# Nanobody variants against a cyclic nucleotide-binding protein

Target, a cyclic nucleotide-binding protein: MKFHHIFRNWKDICEVDAGQVIFAEGDPADAMYFILSGEVELNLGGESFAVESSDGMIGETALLGSGSRSGTATARTDARLARLDREQLRQLMGSDTDFALHVMAGFANRLRAVDTFISTHLGHKPRDAG

Starting nanobody, numbered sequentially along the chain: EVQLVESGGGLVQPGGSLTLSCAASGFTIEGNLMAWYRQAPGKKRELVAGILTPGIIYYMDSVKGRFTISRDNAKNSVYLQMNSLRAEDTAVYYCATLFLLSLFARMDMDKPLWGQGTLVTVSS

A model of the two together, with the target as the first chain:
């Protein structure tokens, strides 16, 4: 776990059992969660569309953008999560450059996924995925 | 139930126009990539247009300037306005969503949700 030093003494730790819902689609968002251990499924209408694990993040899009959850997060295994509100995230990104780069790498990965999907399916020509 | 339902297809003469609609249920389209695909008989399914935001829109070359993709988040719907239709536009048109639920997992890149399709026939 790459960011253990940040979360070793973190006050807002959530320990959830397998099958426990962390948040549901449409819920108002006031926090995101960093995954310390375990796996979390991201679901729509009861179907799994992605799984995040250690060093992953969930709920960040709603916290930083729309204000409401775009999907349901359910623990796939027992999991330990660090809960961050907007201010805690701001402070951590400002004080820990490696954590900030990790967050940016996640969004860069999402943008590459969108570009790959569009380019592959529009692609009459090969595209560099970056 | 999570689903996409297309409508608005039909028979139209060359040079004509049609508007396709795609209604989403069981999820909100806001924040997700929405797209229109088509599949002509004997051909591979191809992306026609995609929209992430009103400022980030993609078109395949052969439809650019003739087709317009748009979204209405309040109605949870996506549209494809098709103008100056040609015989080669004849296909089953599918609405699709790429869910942007994960930052690091790559499973969501390969699991789009598809509608049932609506047939567009361009013929004299």
């Amino acid at each position: 776990m790459k960011f253990h030093h940040i979360f070793r003494n973190w006050k807002d730790i959530c320990e959830v059992d397998a099958g426990q819902v962390i948040f549901a689609e449409g819920d108002p968002a006031d926090a995101m969660y960093f995954i310390l251990s375990g796996e979390v499924e991201l679901n729509l209408g009861g179907e799994s569309f992605a799984v995040e694990s250690s060093d992953g993040m969930i709920g960040e899009t709603a916290l930083l953008g729309s204000g409401s959850r775009s999907g349901t997060a359910t623990a796939r295994t027992d999991a330990r999560l660090a809960r961050l509100d907007r201010e805690q995230l701001r402070q951590l990104m400002g004080s820990d450059t490696d954590f900030a780069l990790h967050v940016m790498a996640g969004f860069a990965n999402r943008l590459r996924a969108v570009d790959t999907f569009i380019s592959t399916h529009l692609g009459h020509k090969p595209r560099d995925a970056g | 139930e999570v689903q996409l339902v297309e409508s608005g297809g039909g028979l139209v003469q060359p040079g004509g126009s049609l508007t396709l609609s795609c209604a989403a249920s069981g999820f909100t389209i806001e924040g997700n990539l929405m797209a229109w695909y088509r599949q002509a008989p004997g051909k591979k399914r191809e992306l026609v247009a995609g929209i992430l935001t009103p400022g980030i829109i993609y078109y395949m070359d052969s439809v650019k300037g003739r087709f317009t993709i748009s979204r209405d988040n309040a109605k949870n719907s996506v549209y494809l306005q098709m103008n100056s239709l040609r015989a080669e536009d004849t296909a089953v048109y599918y609405c699709a969503t790429l869910f942007l639920l994960s930052l690091f997992a790559r499973m969501d890149m390969d699991k789009p949700l598809w509608g049932q399709g609506t047939l567009v026939t361009v013929s004299s």

All structures and effects described here were computed, and none was measured in an experiment.

## CDR3 and CDR2 side chains

The first edit, Phe99→Gly, removed a ring in the nanobody's CDR3 that lay against target Leu44 and Phe49. It was predicted to be strongly deleterious, and no reliable binding mode emerged. Glycine probably left this hydrophobic patch uncovered while also loosening the loop.

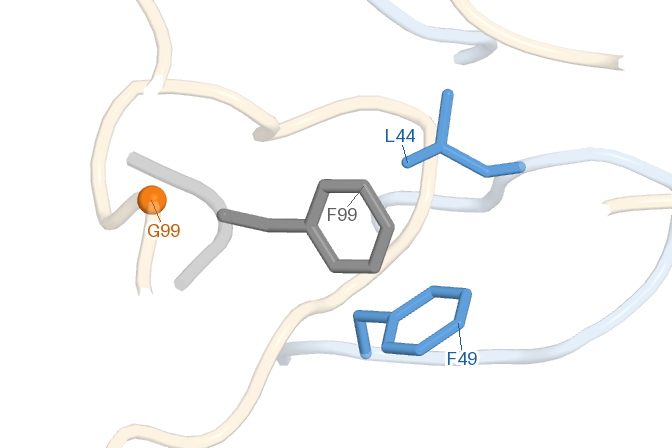
Phe99→Gly overlaid on the earlier pose near target Leu44 and Phe49, with the old residue gray, the new one orange and the target blue. These views use one predicted model apiece and draw its polar contacts as dashes; some don't hold up in repeat predictions, and the text doesn't count them.

Phe104→His changed a CDR3 residue that nestled among target Glu52, Gly56, Met57, His102 and Gly106, its backbone hydrogen-bonded to Glu52. The variant was predicted to be severely damaging and could not be placed with confidence. This niche may need a larger, less polar ring than histidine's.

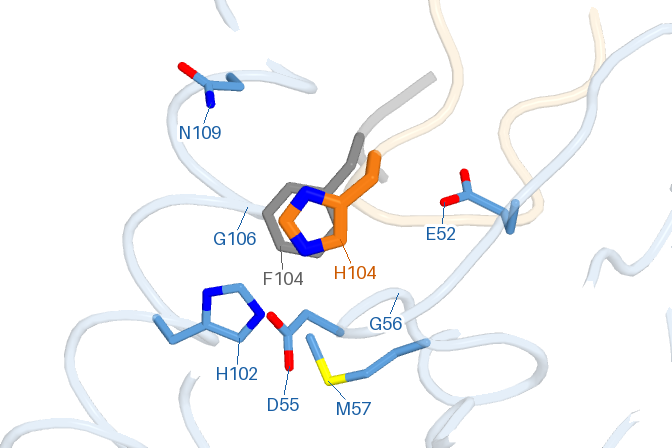
Phe104→His among target Glu52, Gly56, Met57, His102 and Gly106.

Met109→Pro replaced a CDR3 side chain that only grazed target Ala113 and Phe117. The predicted effect was highly deleterious, with no dependable pose. Such light contacts explain little, so proline may have constrained the backbone unfavorably.

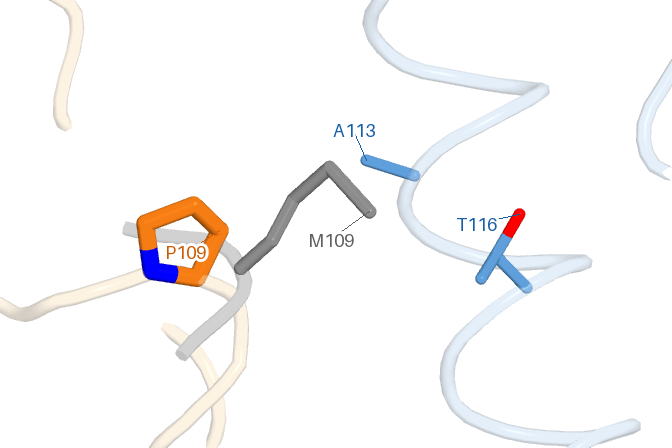
Met109→Pro overlaid on the earlier pose near target Ala113 and Thr116.

In CDR2, Tyr58→Thr shortened a side chain resting on target Ile118. This was predicted to be very damaging and left the complex uncertain. Threonine was probably too small to cover that part of the target helix.

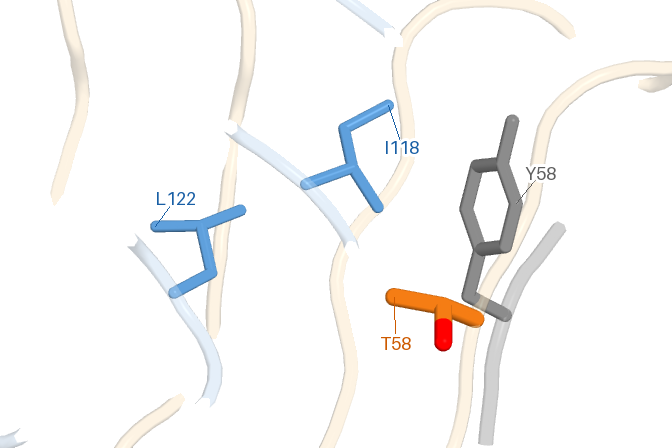
Tyr58→Thr beside target Ile118 and Leu122.

Asp108→Trp enlarged a CDR3 residue that had brushed target Phe49. It was predicted to be deleterious, though less so than the preceding edits. No trustworthy pose resulted; the bulky indole may have been hard to accommodate.

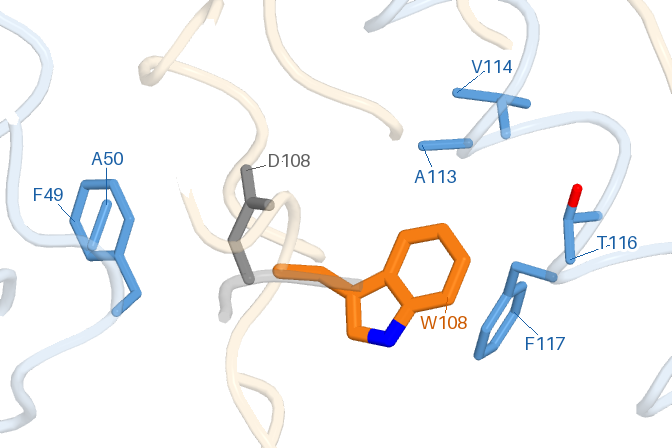
Asp108→Trp near target Phe49, Ala113 and Phe117.

Leu100→Pro altered a CDR3 residue lying against target Arg110 and Val114. The prediction was strongly deleterious, without a credible binding mode. Proline likely sacrificed leucine's reach toward the helix and may also have distorted the loop.

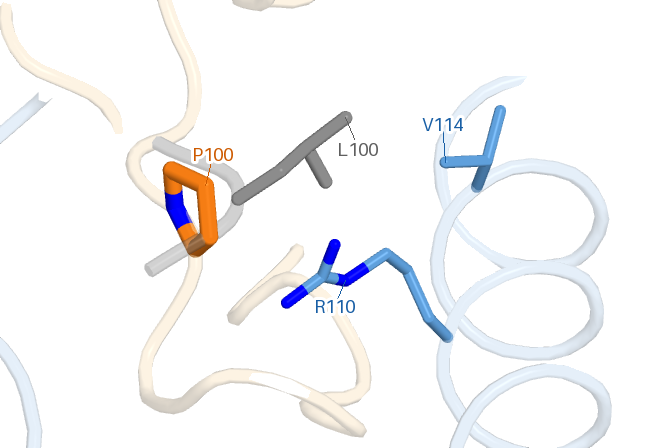
Leu100→Pro overlaid on the earlier pose near target Arg110 and Val114.

Tyr59→Asn removed a CDR2 ring that scarcely reached target Leu122. It was predicted to be severely damaging, and the nanobody's placement became unreliable. The contacts did not account for this, although the tyrosine might support the nanobody's own fold.

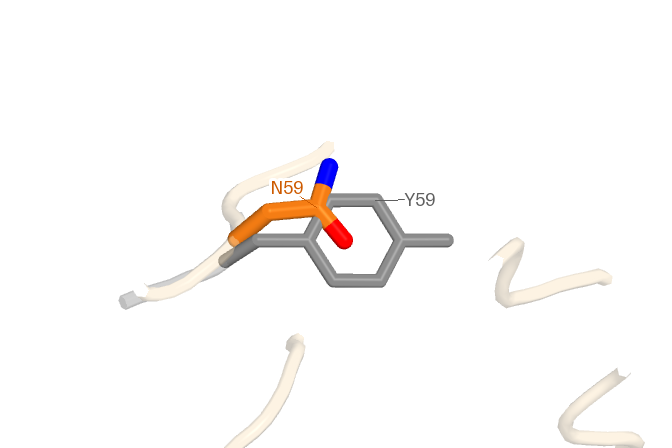
Tyr59→Asn, with no target residue close enough to draw.

Next door, Tyr58→His exchanged the ring touching target Ile118 for a smaller, more polar one. This variant was predicted to be highly deleterious and gave no convincing complex. Aromatic character alone was apparently insufficient, suggesting a need for nonpolar surface.

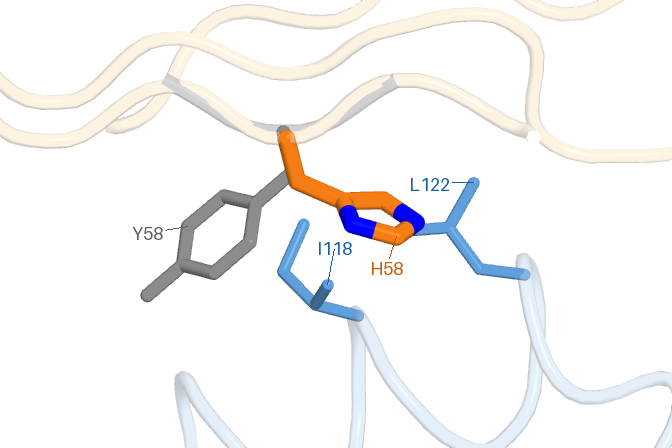
Tyr58→His overlaid on the earlier pose near target Ile118 and Leu122.

## The CDR3 backbone and the CDR1 edge

Ser102→Gly removed a small CDR3 side chain that touched target Glu52. The edit was predicted to be beneficial, and this variant replaced the starting sequence as the working design. The Gly102 backbone hydrogen-bonded to target Arg110, and nanobody Lys111 gained a salt bridge with target Glu47. Glycine's small size and wide range of backbone angles probably let the loop settle more closely.

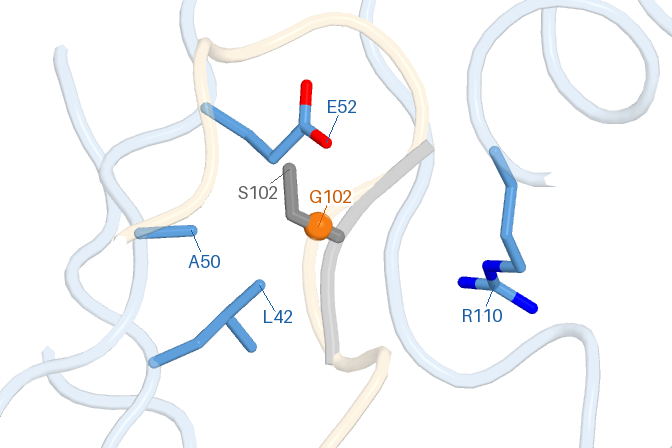
Ser102→Gly near target Glu52 and Arg110.

In CDR1, Glu30→Asn changed a residue that contacted target Gly65 and Ser66 and hydrogen-bonded to the latter's backbone. It was predicted to be damaging. Asn30 only skimmed Ser66, and a new contact between nanobody Ala105 and target Ala50 did not compensate. The shorter side chain probably could not span the gap.

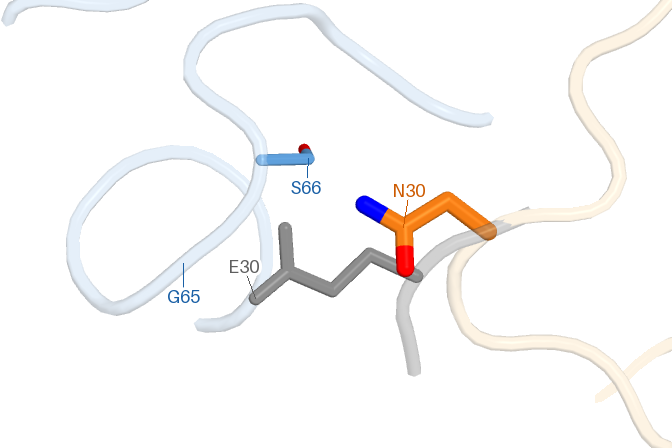
Glu30→Asn beside target Gly65 and Ser66.

Phe99→Pro revisited the CDR3 ring on target Leu44 and Phe49. Predicted to be advantageous, it joined Gly102 in the working design. Proline kept both contacts. Elsewhere, nanobody Val2 reached target Gly45, Leu101 reached target Asn43, and the Ala105 backbone hydrogen-bonded to target Asn109, while nanobody Leu33 and Ala105 lost touch with target Ile118 and Val51, respectively. Unlike glycine, proline offers a nonpolar ring and a restrained backbone, which may have covered the patch while steadying the loop.

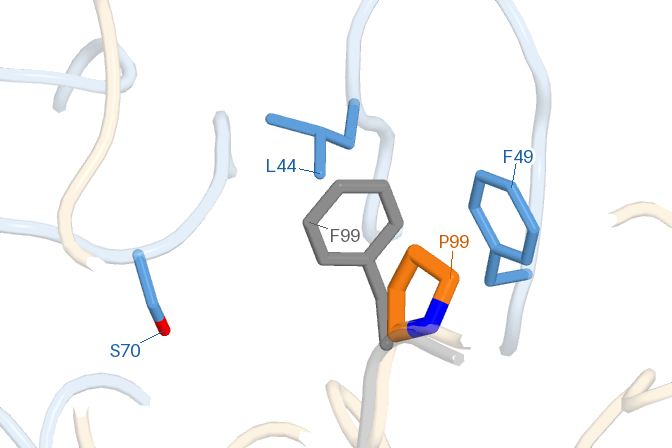
Phe99→Pro near target Leu44, Phe49 and Ser70.

Leu98→Lys put a charge where a CDR3 leucine had leaned on target Phe117. The outcome was predicted to be strongly deleterious, with no reliable pose. Burying a charge at this nonpolar contact was probably costly, since lysine would have to shed its surrounding water.

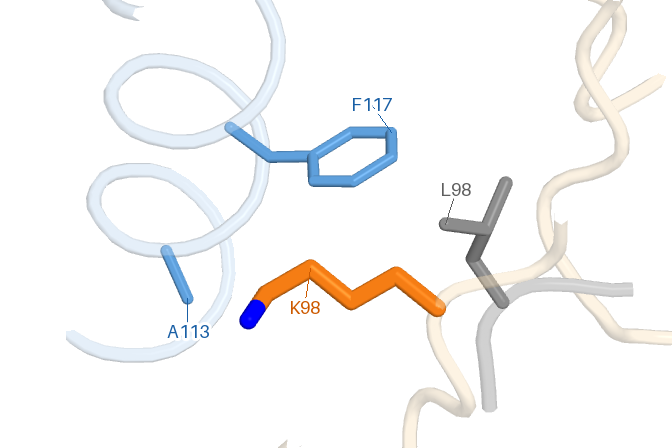
Leu98→Lys near target Ala113 and Phe117.

At the other end of CDR3, Leu113→Tyr enlarged a residue seated on target Leu44 and Phe49. It was predicted to be deleterious. Tyrosine lost Phe49 and merely grazed target Leu44 and Gly45, although nanobody Leu103 gained contact with target Arg110. The long, flat side chain seemed to fit less well than compact leucine.

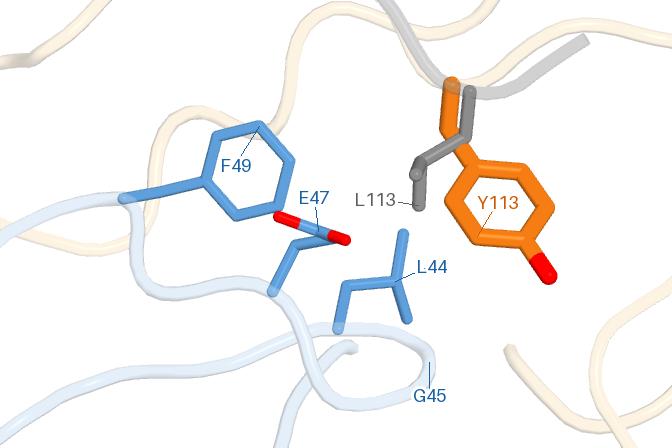
Leu113→Tyr near target Leu44, Gly45 and Phe49.

Met109→Pro was then applied to the working design carrying Pro99 and Gly102, where the methionine rested on target Phe117. It was predicted to be damaging, though less severely than before. Proline retained that contact, nanobody Tyr37 gained packing and a hydrogen bond with target His121, and Ala105 met target Glu52. However, nanobody Ala105 lost its backbone bond to target Asn109, and Met107 left target Arg110 and Ala113. The cost probably came from reshaping the neighboring stretch of loop.

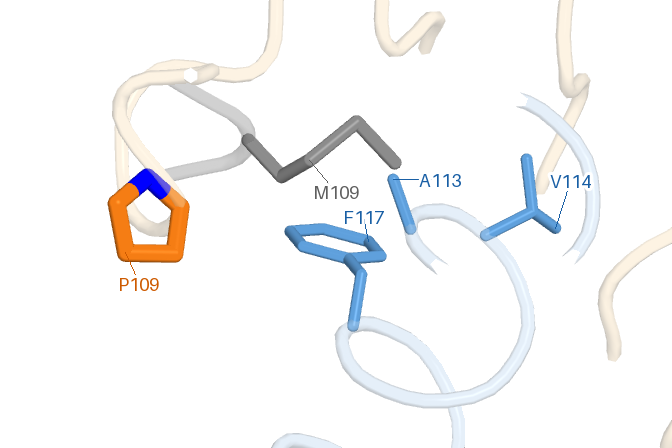
Met109→Pro near target Ala113, Val114 and Phe117.

Gly102→Ile added a branched side chain where the CDR3 backbone bonded to target Arg110. The prediction was severely damaging, and no dependable complex was obtained. Together with the preference for glycine over serine, this suggested very little room at this position.

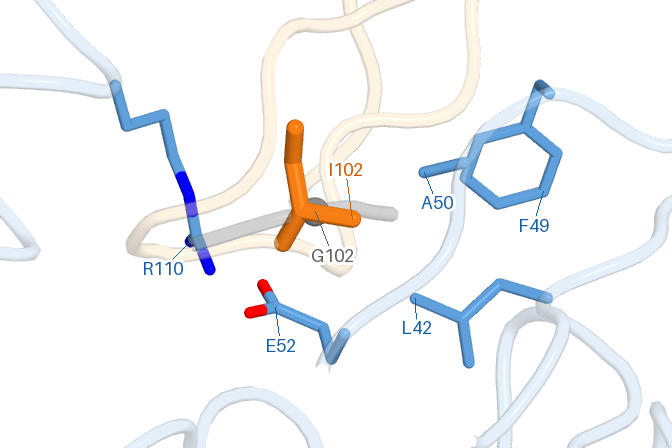
Gly102→Ile among target Leu42, Phe49, Glu52 and Arg110.

## The CDR1 and CDR2 flanks

Asn32→His changed a CDR1 residue in faint contact with target Ser70. It was predicted to be beneficial and was carried into the working design. Histidine lay against target Leu44 and Ser70 and hydrogen-bonded to the Ser70 backbone, while nanobody Lys111 gained contact with target Phe49. A ring that can both pack and hydrogen-bond likely suited this partly polar site.

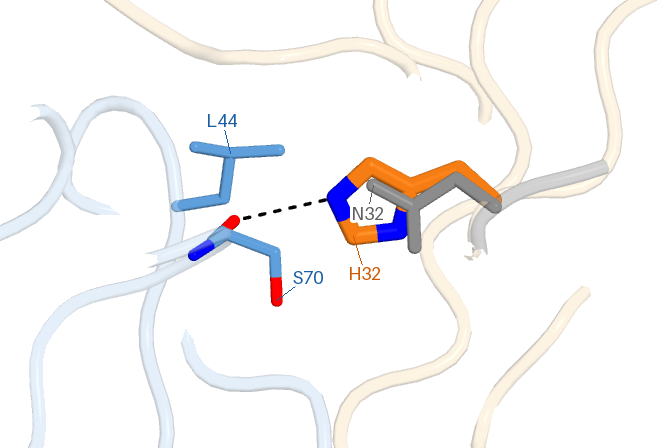
Asn32→His beside target Leu44 and Ser70.

Tyr58→Phe removed the hydroxyl from a CDR2 residue that by now touched target Val114 and Ile118 and hydrogen-bonded to target Asp115. The edit was predicted to be neutral, and the working design kept tyrosine. Phenylalanine lacked the bond but contacted target Phe117, Ile118 and Leu122, and nanobody Leu47 also reached Phe117. The new hydrophobic packing may have offset the lost polar interaction.

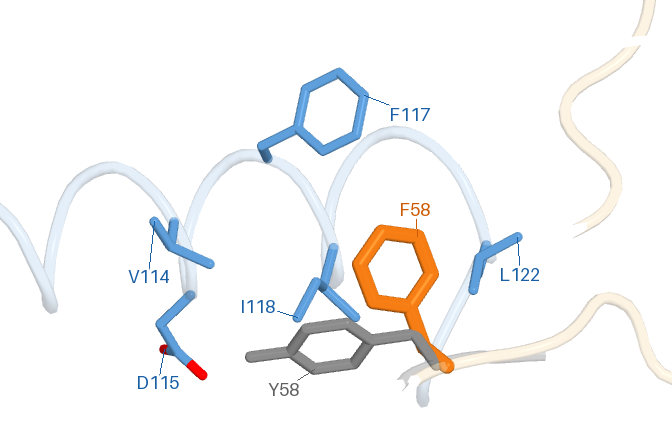
Tyr58→Phe near target Asp115, Phe117, Ile118 and Leu122.

Tyr58→Ile replaced the same tyrosine, with its contacts to target Val114, Asp115 and Ile118, by a branched aliphatic residue. This was predicted to be deleterious. Only the Ile118 contact survived, suggesting that hydrophobicity was not enough without the breadth of a six-membered ring.

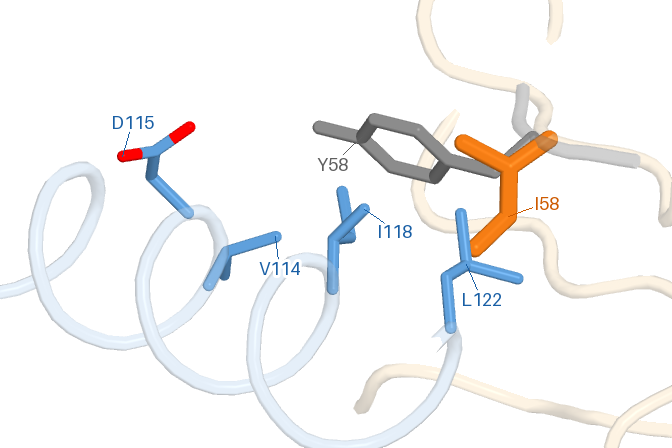
Tyr58→Ile near target Val114, Asp115 and Ile118.

## The whole interface

The best design overall was Asn32→His/Phe99→Pro/Ser102→Gly, a combination predicted to be strongly advantageous relative to the start.

Final sequence: EVQLVESGGGLVQPGGSLTLSCAASGFTIEGHLMAWYRQAPGKKRELVAGILTPGIIYYMDSVKGRFTISRDNAKNSVYLQMNSLRAEDTAVYYCATLPLLGLFARMDMDKPLWGQGTLVTVSS

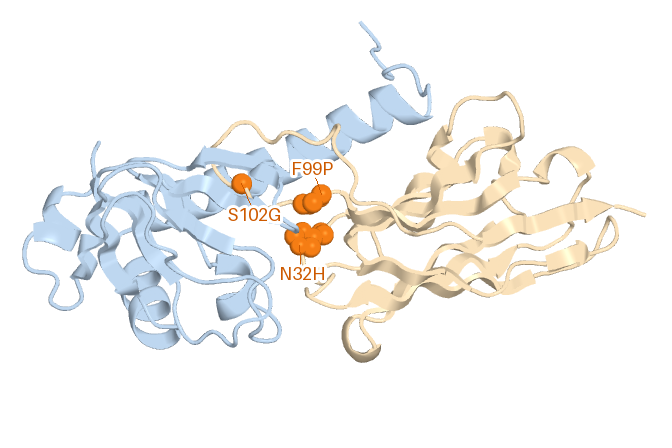
The final complex, with the target pale blue, the nanobody pale orange and the side chains that differ from the start as orange spheres.

The predictions favored a binder whose CDR3 carried most of the interface, bridging the target's strands and helix with nonpolar side chains. Nanobody Pro99 and Leu113 covered target Leu44 and Phe49, Leu98 and Leu100 met the helix around target Phe117 and Val114, and Phe104 sat beside target Met57 and His102. Within the loop, glycine was preferred at 102, where the backbone bonded to target Arg110.

On the flanks, the models favored histidine at nanobody position 32 and the longer glutamate at 30, both bonding to target loop backbones, along with tyrosine or phenylalanine at 58 over target Ile118. They disfavored lysine at 98, glycine at 99, histidine at 104, added bulk at 102, 108 or 113, and smaller replacements for the six-membered rings at 58 and 59. Proline depended on position: it was favored at 99 but disfavored at 100 and 109.